Edits to a minibinder against a neocarzinostatin family protein

The target was a neocarzinostatin family protein from Nocardioidaceae, possibly a single domain of it.

Target sequence: MRHISLAVALTAAAATAATVPLPAGAAPDTEVFVVSTQFWDGPSPVVAATGPFAGCTSVQELDGAQAIQTGPNSVLFVGTKELDCADGTVTIAYEATINTRSGRKTFGTWSVVDSTLDGVAFGGGRLTGDAARCELLPGAEGCILDTFTGSVGG

Starting minibinder: NNYIIIQAKEGNPLSKLLFQLVVAIAFFGPEDPDEIPLEKVRRLLAENEDKDPKELLRVIEEIEEKYKDVLSPRALEIIKEIKEELR

The predicted pose of the binder on its target:
């Protein structure tokens, strides 16, 4: 029994050193959650979500958000949001840029900065905003449809 | 050069409404920046963020009067809420 354990322990140690420290959740799948963003006009509903985000129902903009003019026709939005989910909460930081001549669309990034949601201890990816798509949702005139895509883990 | 237009501050509902106005102008305003010159709005809001409500109300009414025909219904509703907060 113990001699088998020693051979297994050596094999397990090699496999553990190669795979265990940080591979979980970061590699294979891109997750998505989509928000009809209201900012401080009430909680923003999550209108579609995948994977560990499937139980998330709303997003709240947190205090301290900034709108920054970065050029004659360019605004950078920077802030933090909190996802309210059935099994926990996730706080993300985001930044997104709009060109005001083309309007209606933003391009940016997001990352997890705090979480109590299993499988979402870290992560991030791309953020795109689209005002034109909000016209397709009931009561959504003037909203922004924010799509968060990326990888999460932990 | 980067210039803060507005920061939404804790316990300051006006700053949150002004942030929403900037969002509305950026997303739903006219495509021609000469119709709503974002730099002028930025300067007016930056100069008046923590100042006399009457001066901010004058700025907001100027934006509304000049751009009412090109602002979305949601942007006009936000302007109405800002004006009520300032009165």
């Amino acid at each position: 029994m113990r001699h088998i354990s020693l051979a297994v322990a050596l094999t397990a140690a090699a496999a553990t050193a190669a795979t265990v420290p940080l591979p979980a959740g970061a590699a294979p799948d891109t997750e998505v959650f989509v928000v009809s963003t209201q900012f401080w006009d009430g909680p923003s509903p999550v209108v579609a979500a995948t994977g560990p985000f499937a139980g998330c129902t709303s997003v709240q903009e947190l205090d301290g958000a900034q709108a920054i003019q970065t050029g004659p026709n360019s605004v950078l939005f920077v802030g933090t949001k909190e996802l309210d989910c059935a099994d926990g909460t996730v706080t993300i930081a985001y930044e997104a840029t709009i060109n005001t001549r083309s309007g209606r669309k933003t391009f940016g990034t997001w990352s997890v900065v705090d979480s109590t949601l299993d499988g979402v201890a870290f992560g991030g990816g791309r953020l795109t905003g689209d005002a034109a798509r909000c016209e397709l949702l009931p009561g959504a005139e003037g909203c922004i449809l924010d799509t968060f895509t990326g990888s999460v883990g932990g | 050069n980067n210039y803060i237009i507005i920061q939404a501050k804790e316990g300051n509902p006006l700053s949150k409404l002004l942030f929403q106005l900037v969002v509305a102008i950026a997303f739903f305003g006219p495509e021609d920046p000469d119709e709503i010159p974002l730099e002028k709005v930025r300067r007016l809001l930056a100069e008046n963020e923590d100042k006399d409500p009457k001066e901010l109300l004058r700025v907001i009414e100027e934006i509304e009067e000049k751009y009412k025909d090109v602002l979305s219904p949601r942007a006009l509703e936000i302007i109405k809420e800002i004006k009520e907060e300032l009165r």

Every structure and every effect on binding described here came from computation, and none was measured.

1. The first variant put serine in place of Pro33, a binder loop residue that rested against the target's Asn73 and Arg101. The predicted effect was negative, and the starting design remained the current lead. Ser33 made no lasting contact with the target. Proline's ring probably supplied both a packing surface and a stiffness that serine lacked.

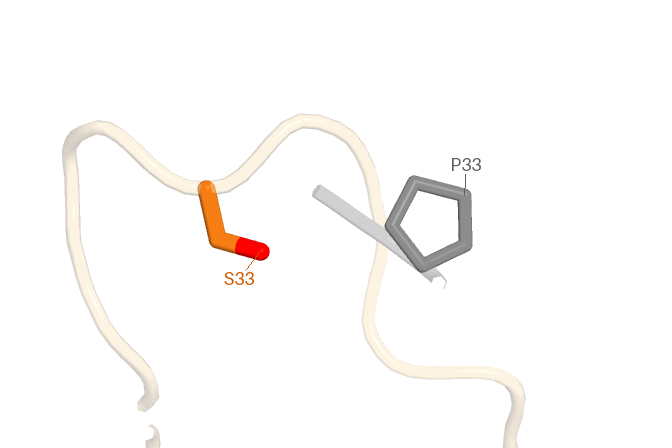
Serine in place of Pro33, with the old side chain gray and the new one orange; target residues, blue in the close-ups, are too distant to appear here. Throughout, dashed lines are the polar contacts of just the one model drawn; the text follows the consensus of the predictions, so the two can differ.

2. This variant had methionine in place of Ile6, phenylalanine in place of Ala8 and methionine in place of Phe19. On the binder's strand, Ile6 made a backbone hydrogen bond to the target's Ala67, while Ala8 made such bonds to Gly64 and Ala65 and touched Trp40. Phe19, on the first helix, lay against the target's Phe39, Trp40, Ala65, Gln66, Ala67 and Phe77. The predicted effect was strongly negative. The backbone bonds survived, but Phe8 left Trp40 for the target's residues 61 to 63 and Ala65, and Met19 reached only Trp40, Gln66 and Ala67. Poorer packing around the target's aromatic rings was a plausible cause.

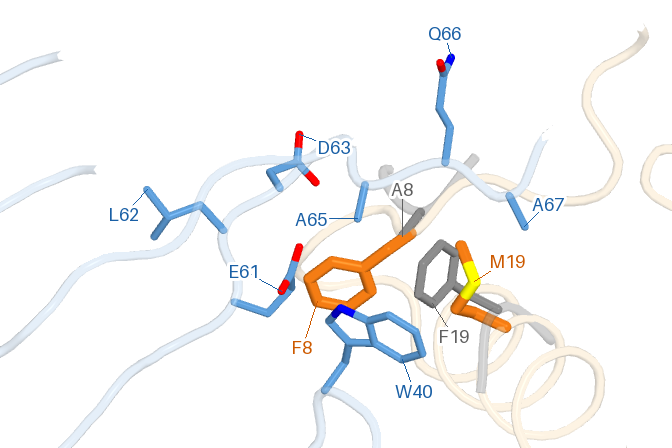
Phenylalanine in place of Ala8 and methionine in place of Phe19, with target residues including Trp40, Asp63, Ala65 and Ala67.

3. Methionine in place of Ala8 and serine in place of Phe19 altered the same two contact sites, alongside glycine in place of Pro73, which grazed the target's Glu141 from the binder's fourth helix. Together they had a strongly negative predicted effect. The binder could not be placed reliably, so no new contacts could be read. Serine may have left the hydrophobic patch uncovered, though the edits could not be separated.

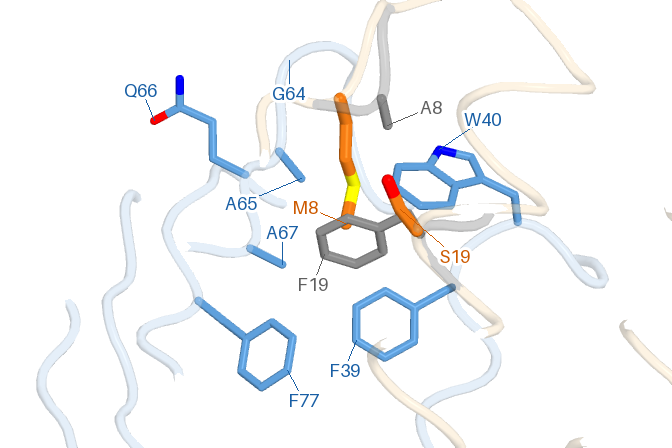
Methionine in place of Ala8 and serine in place of Phe19, overlaid on the earlier pose near the target's Phe39, Trp40, Ala65 and Phe77.

4. The single edit here was glutamine in place of Glu10, a binder loop residue that touched the target's Asp63 despite their shared negative charge. Its predicted effect was negative. Gln10 still touched Asp63, and the like-charge pairing was gone, so the contacts offered no explanation for the decline.

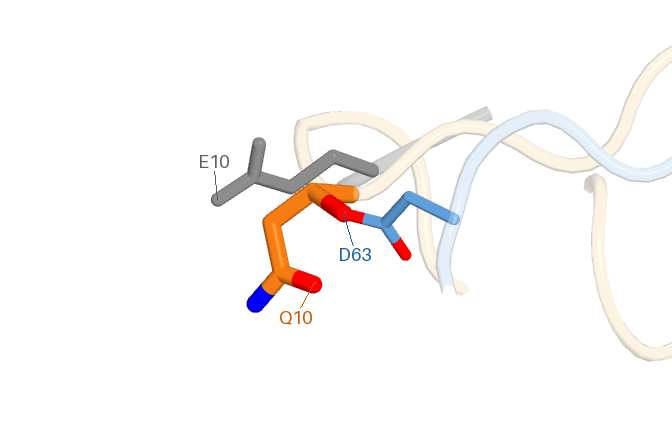
Glutamine in place of Glu10, beside the target's Asp63.

5. Alanine in place of Glu35, a loop residue with no stable target contact, came with methionine in place of Arg42, which touched and hydrogen-bonded to the target's Gln69 from the second helix. The predicted effect was positive, and this variant became the current lead. Neither new residue held a contact, but the binder shifted. Its backbone bond to Gln69 passed from Tyr3 to Ile4, Ile5 lost its bond to the target's Ala67, and Val22 came against Ala67. The gain may have reflected this reseating, with neither edit singled out.

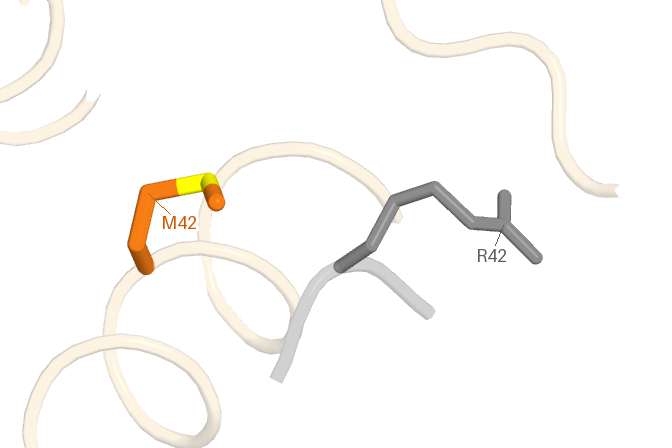
Methionine in place of Arg42, with the old binder overlaid on the new pose and no target residue near enough to draw.

6. Valine in place of Ile4 shortened a residue just before the binder's strand, whose backbone bonded to the target's Gln69. This had a positive predicted effect and was carried into the current lead. Val4 only brushed the target's residues 66 to 68, but the pose moved again: the binder's Tyr3 and Ile5 recovered their backbone bonds to Gln69 and Ala67, and Asn2 returned to the target's Thr70. The smaller side chain perhaps let the strands pair more comfortably.

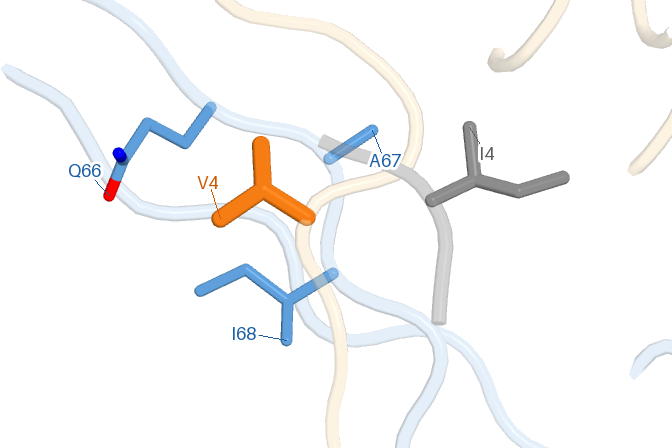
Valine in place of Ile4, with the old binder overlaid on the new pose by the target's Gln66, Ala67 and Ile68.

7. Three helical positions changed, with leucine in place of Ala24, leucine in place of Arg43 and tyrosine in place of Glu81. Only Arg43 had a consistent target contact, a hydrogen bond to Gln69. The predicted effect proved strongly negative. That bond vanished, Leu24 met the target's Phe39, and Tyr81 met Phe39 and Trp40. As the pose shifted, the binder's Ala8 and Lys16 lost Trp40 and Phe19 lost Phe39, suggesting that the added bulk displaced better contacts.

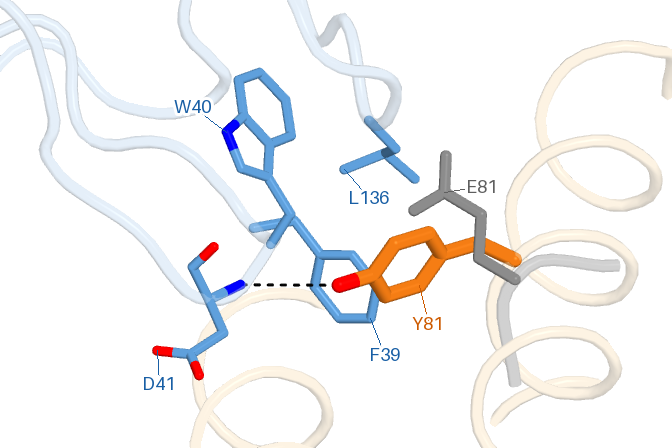
Tyrosine in place of Glu81, with the old binder overlaid on the new pose near the target's Phe39, Trp40 and Asp41.

8. Serine in place of Ile5 was combined with valine in place of Ala24 and serine in place of Glu81. Ile5 bonded to the backbone of the target's Ala67 and packed against Ala67, Ile68, Gln69 and Val75; the other two had no regular contact. For this set, the predicted effect was negative. Ser5 merely skimmed Ala67 and Ile68, Val24 and Ser81 stayed clear of the target, and the pose shifted. Losing a branched hydrophobic side chain from the strand was the likeliest cause.

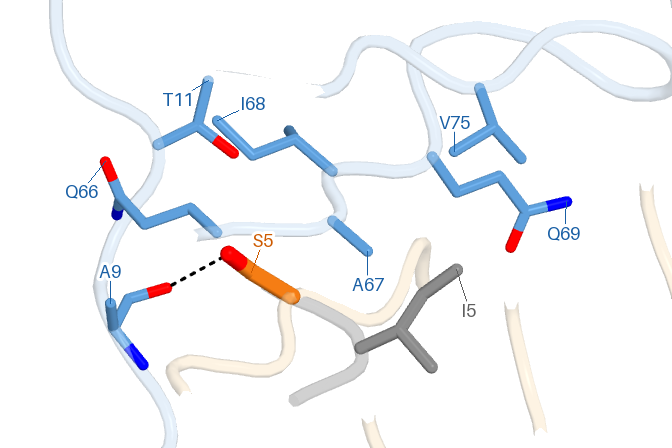
Serine in place of Ile5, with target residues including Ala67, Ile68, Gln69 and Val75.

9. This variant carried lysine in place of Tyr3, which packed against the target's Gln69 and bonded to its backbone, and glycine in place of Ala8, which touched the target's Trp40 and bonded to Gly64 and Ala65. The pair had a strongly negative predicted effect. Lys3 kept the bond but not the packing, while Gly8 lost both bonds and its contact with Trp40. Glycine's flexibility and missing methyl group probably loosened this end of the strand.

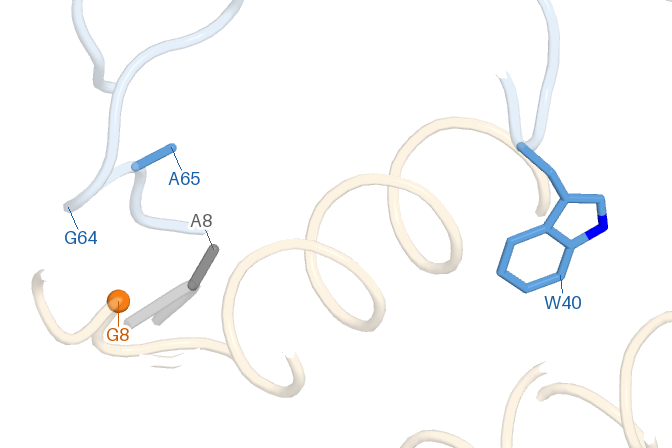
Glycine in place of Ala8, near the target's Trp40, Gly64 and Ala65.

10. The edits were serine in place of Asn2, which touched the target's Thr70, aspartate in place of Phe19, which covered the patch around the target's Phe39, Trp40 and Phe77, and phenylalanine in place of Ile82, which had no persistent contact. Their predicted effect was strongly negative, and no dependable pose emerged. Burying a carboxylate among aromatic rings would be costly, making Asp19 the main suspect.

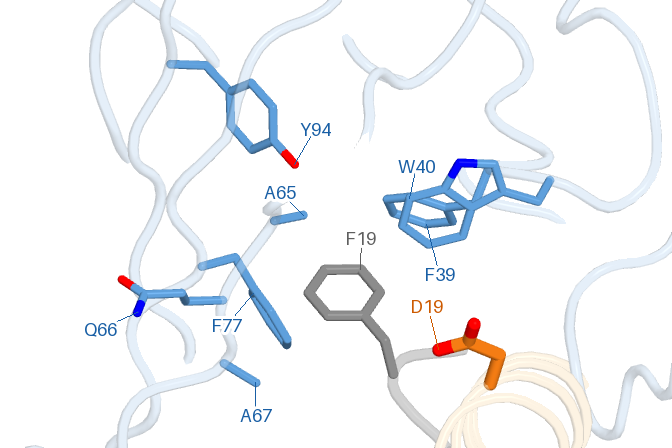
Aspartate in place of Phe19, overlaid on the earlier pose among target residues including Phe39, Trp40 and Phe77.

11. Leucine in place of Phe28 changed a residue of the binder's first helix that lay against the target's Ala131 and Ile144. On its own, this edit had a strongly negative predicted effect. Leu28 held no target contact, and the binder shifted so that its Leu17, Ile78 and Glu81 met the target's Trp40 while Ala8 and Lys16 left it. The longer, flat aromatic side chain apparently anchored this end of the helix.

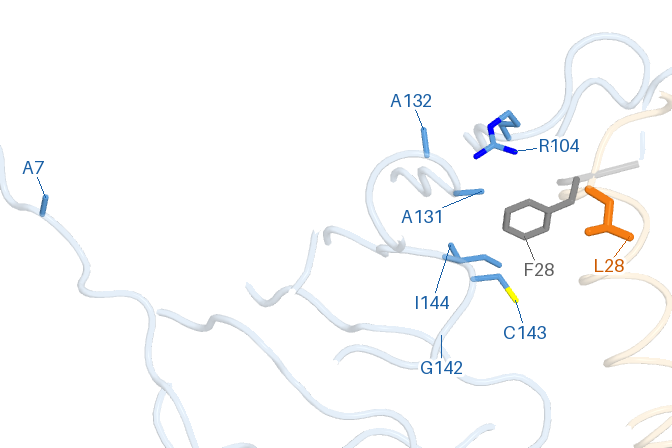
Leucine in place of Phe28, with target residues including Ala131, Gly142, Cys143 and Ile144.

12. Alanine in place of Ile6, whose backbone bonded to the target's Ala67, accompanied arginine in place of Ile82 and serine in place of Glu85, two fourth-helix residues without stable target contacts. The predicted effect was again strongly negative. Ala6 kept the bond and the other two remained out of contact, yet the binder's Lys16, Phe19 and Val22 lost the target's Trp40, Phe39 and Phe77, respectively. Removing two isoleucines may have disturbed the binder's own packing.

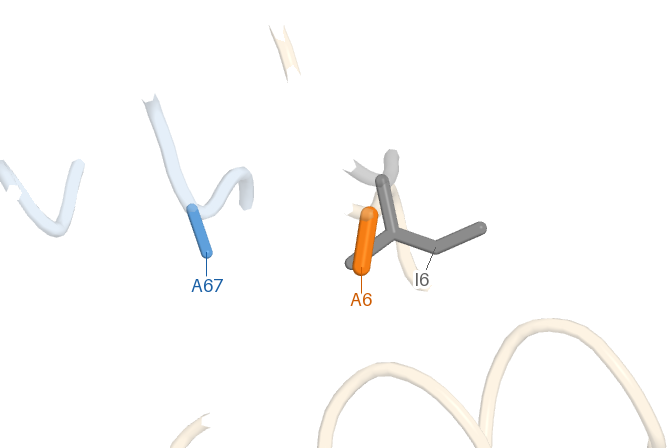
Alanine in place of Ile6, beside the target's Ala67.

13. This variant placed aspartate in place of Tyr3, leucine in place of Phe19 and threonine in place of Phe27. Tyr3 had lain against the target's Gln69 and Phe19 on its aromatic patch. Phe27, on the first helix, had touched the target's Ile98, Arg104, Thr106, Asp130, Ala131 and Ile144, with a backbone bond to Arg104. A strongly negative predicted effect followed, and the binder's position became uncertain. Losing three aromatic rings at once probably removed too much packing surface.

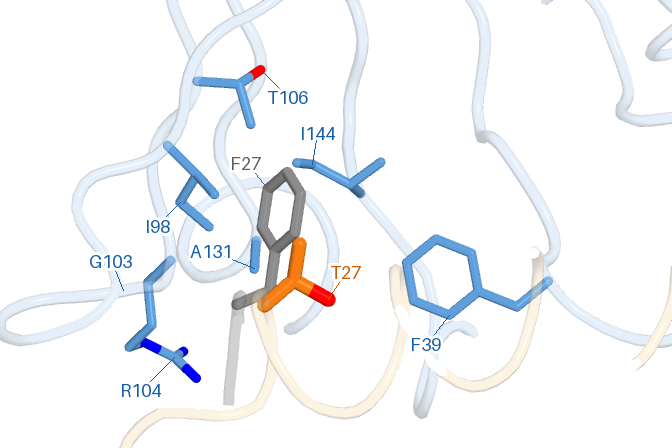
Threonine in place of Phe27, with target residues including Ile98, Thr106, Ala131 and Ile144.

14. Leucine in place of Ile6, the backbone partner of the target's Ala67, was joined by glutamate in place of Lys40 and methionine in place of Leu56, on the binder's second and third helices and without lasting target contacts. The predicted effect was positive, and all three edits entered the current lead. Leu6 kept the bond, while Glu40 and Met56 gained no contacts. The pose shifted, with the binder's Val4 taking over from Tyr3 at the target's Gln69 and Tyr3 moving onto Ile68. The benefit seemed indirect, and the contacts did not reveal which edit supplied it.

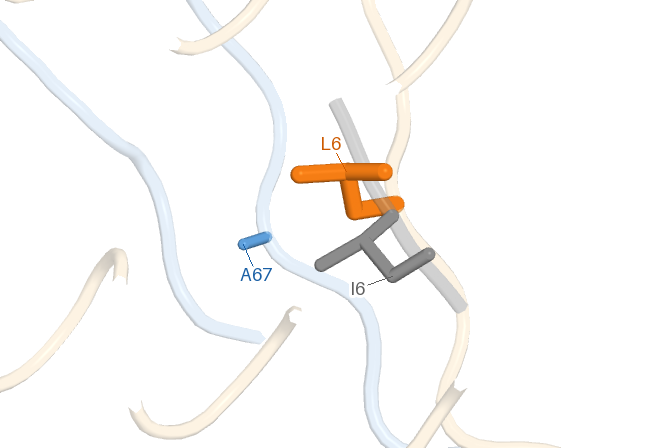
Leucine in place of Ile6, beside the target's Ala67.

15. Leucine in place of Phe19 was paired with tyrosine in place of Gln20. Both original residues touched the target's Phe39 and Trp40, and Phe19 also covered residues 65 to 67 and Phe77. The predicted effect was strongly negative. Tyr20 retained both contacts, but Leu19 reached only Ala65 and Gln66. As with methionine earlier, hydrophobicity alone seemed insufficient to span this patch.

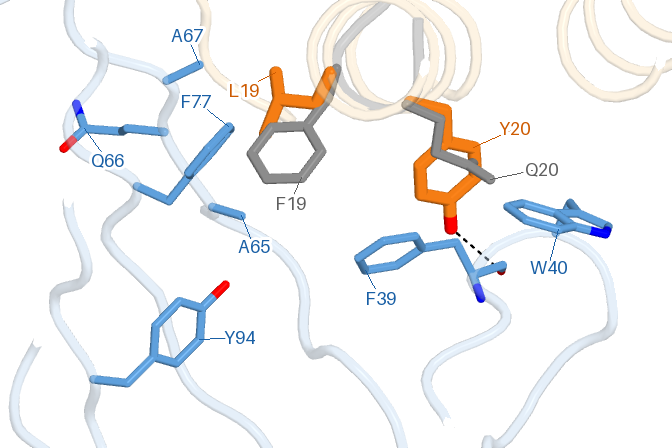
Leucine in place of Phe19 and tyrosine in place of Gln20, with target residues including Phe39, Trp40, Ala65 and Phe77.

16. This variant had glutamate in place of Gln7, tyrosine in place of Phe27 and methionine in place of Leu38. On the target, Gln7 had touched Gly64 and Gln66; Phe27 had touched Ile98, Thr106, Gly129, Ala131 and Ile144; and Leu38 had touched Val75. The combined predicted effect was strongly negative. Yet each new residue gained a hydrogen bond to the target: Glu7 to Gln66, Tyr27 to Thr106, and Met38, through its backbone, to Pro72. Elsewhere the binder's Val4 lost its packing on Gln69, Ile25 its bond to Arg104, and Phe28 its contact with Cys143. The new bonds may not have repaid the cost of burying polar groups and disturbing their neighbors.

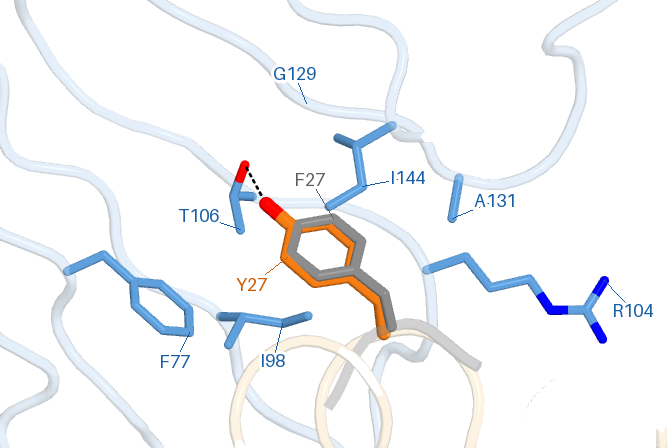
Tyrosine in place of Phe27, with target residues including Ile98, Arg104, Thr106 and Ile144.

The best design was variant 14, which had a confidently modelled interface and was predicted to be far better than the start. It carried Val4, Leu6, Ala35, Glu40, Met42 and Met56, and its Met42 had come to rest against the target's Ala67, Gln69 and Val75.

Final sequence: NNYVILQAKEGNPLSKLLFQLVVAIAFFGPEDPDAIPLEEVMRLLAENEDKDPKEMLRVIEEIEEKYKDVLSPRALEIIKEIKEELR

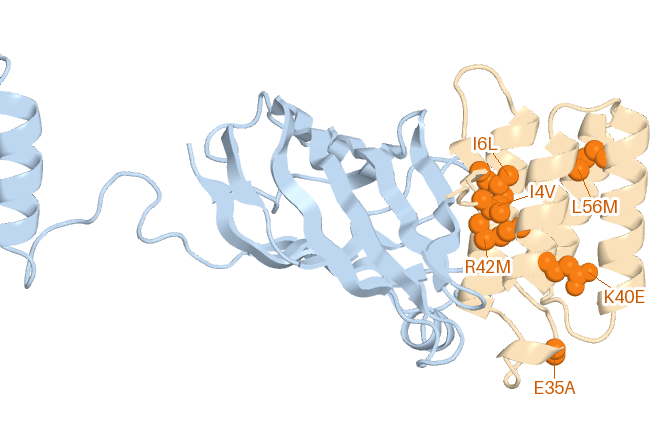
The final complex, with the target pale blue, the binder pale orange and side chains that differ from the start as orange spheres.

For this target, the predictions favor a binder strand paired with the backbone from Gly64 to Gln69, backed by a helix bearing three phenylalanines. Binder Phe19 covers the target's Phe39, Trp40 and Phe77, Phe27 lies by Ile98, Thr106 and Ile144, and Phe28 rests on Ala131 and Ile144. Every variant replacing one of these fared far worse, although only Phe28 was changed alone. Along the binder's strand and adjoining loops, the favored residues are valine at 4, a branched hydrophobic residue at 5, leucine at 6, alanine at 8, glutamate at 10 and, farther along, proline at 33 near the target's Arg101. Of these, only positions 4, 10 and 33 were tested singly.

The predictions argue against smaller or more polar replacements for the three phenylalanines, against glycine or large side chains at binder position 8, and against extra bulk that crowds the target's Phe39 and Trp40. New hydrogen bonds or the removal of a like-charge pair did not ensure a better result. The predicted gains came with shifts in pose that left the phenylalanines unedited.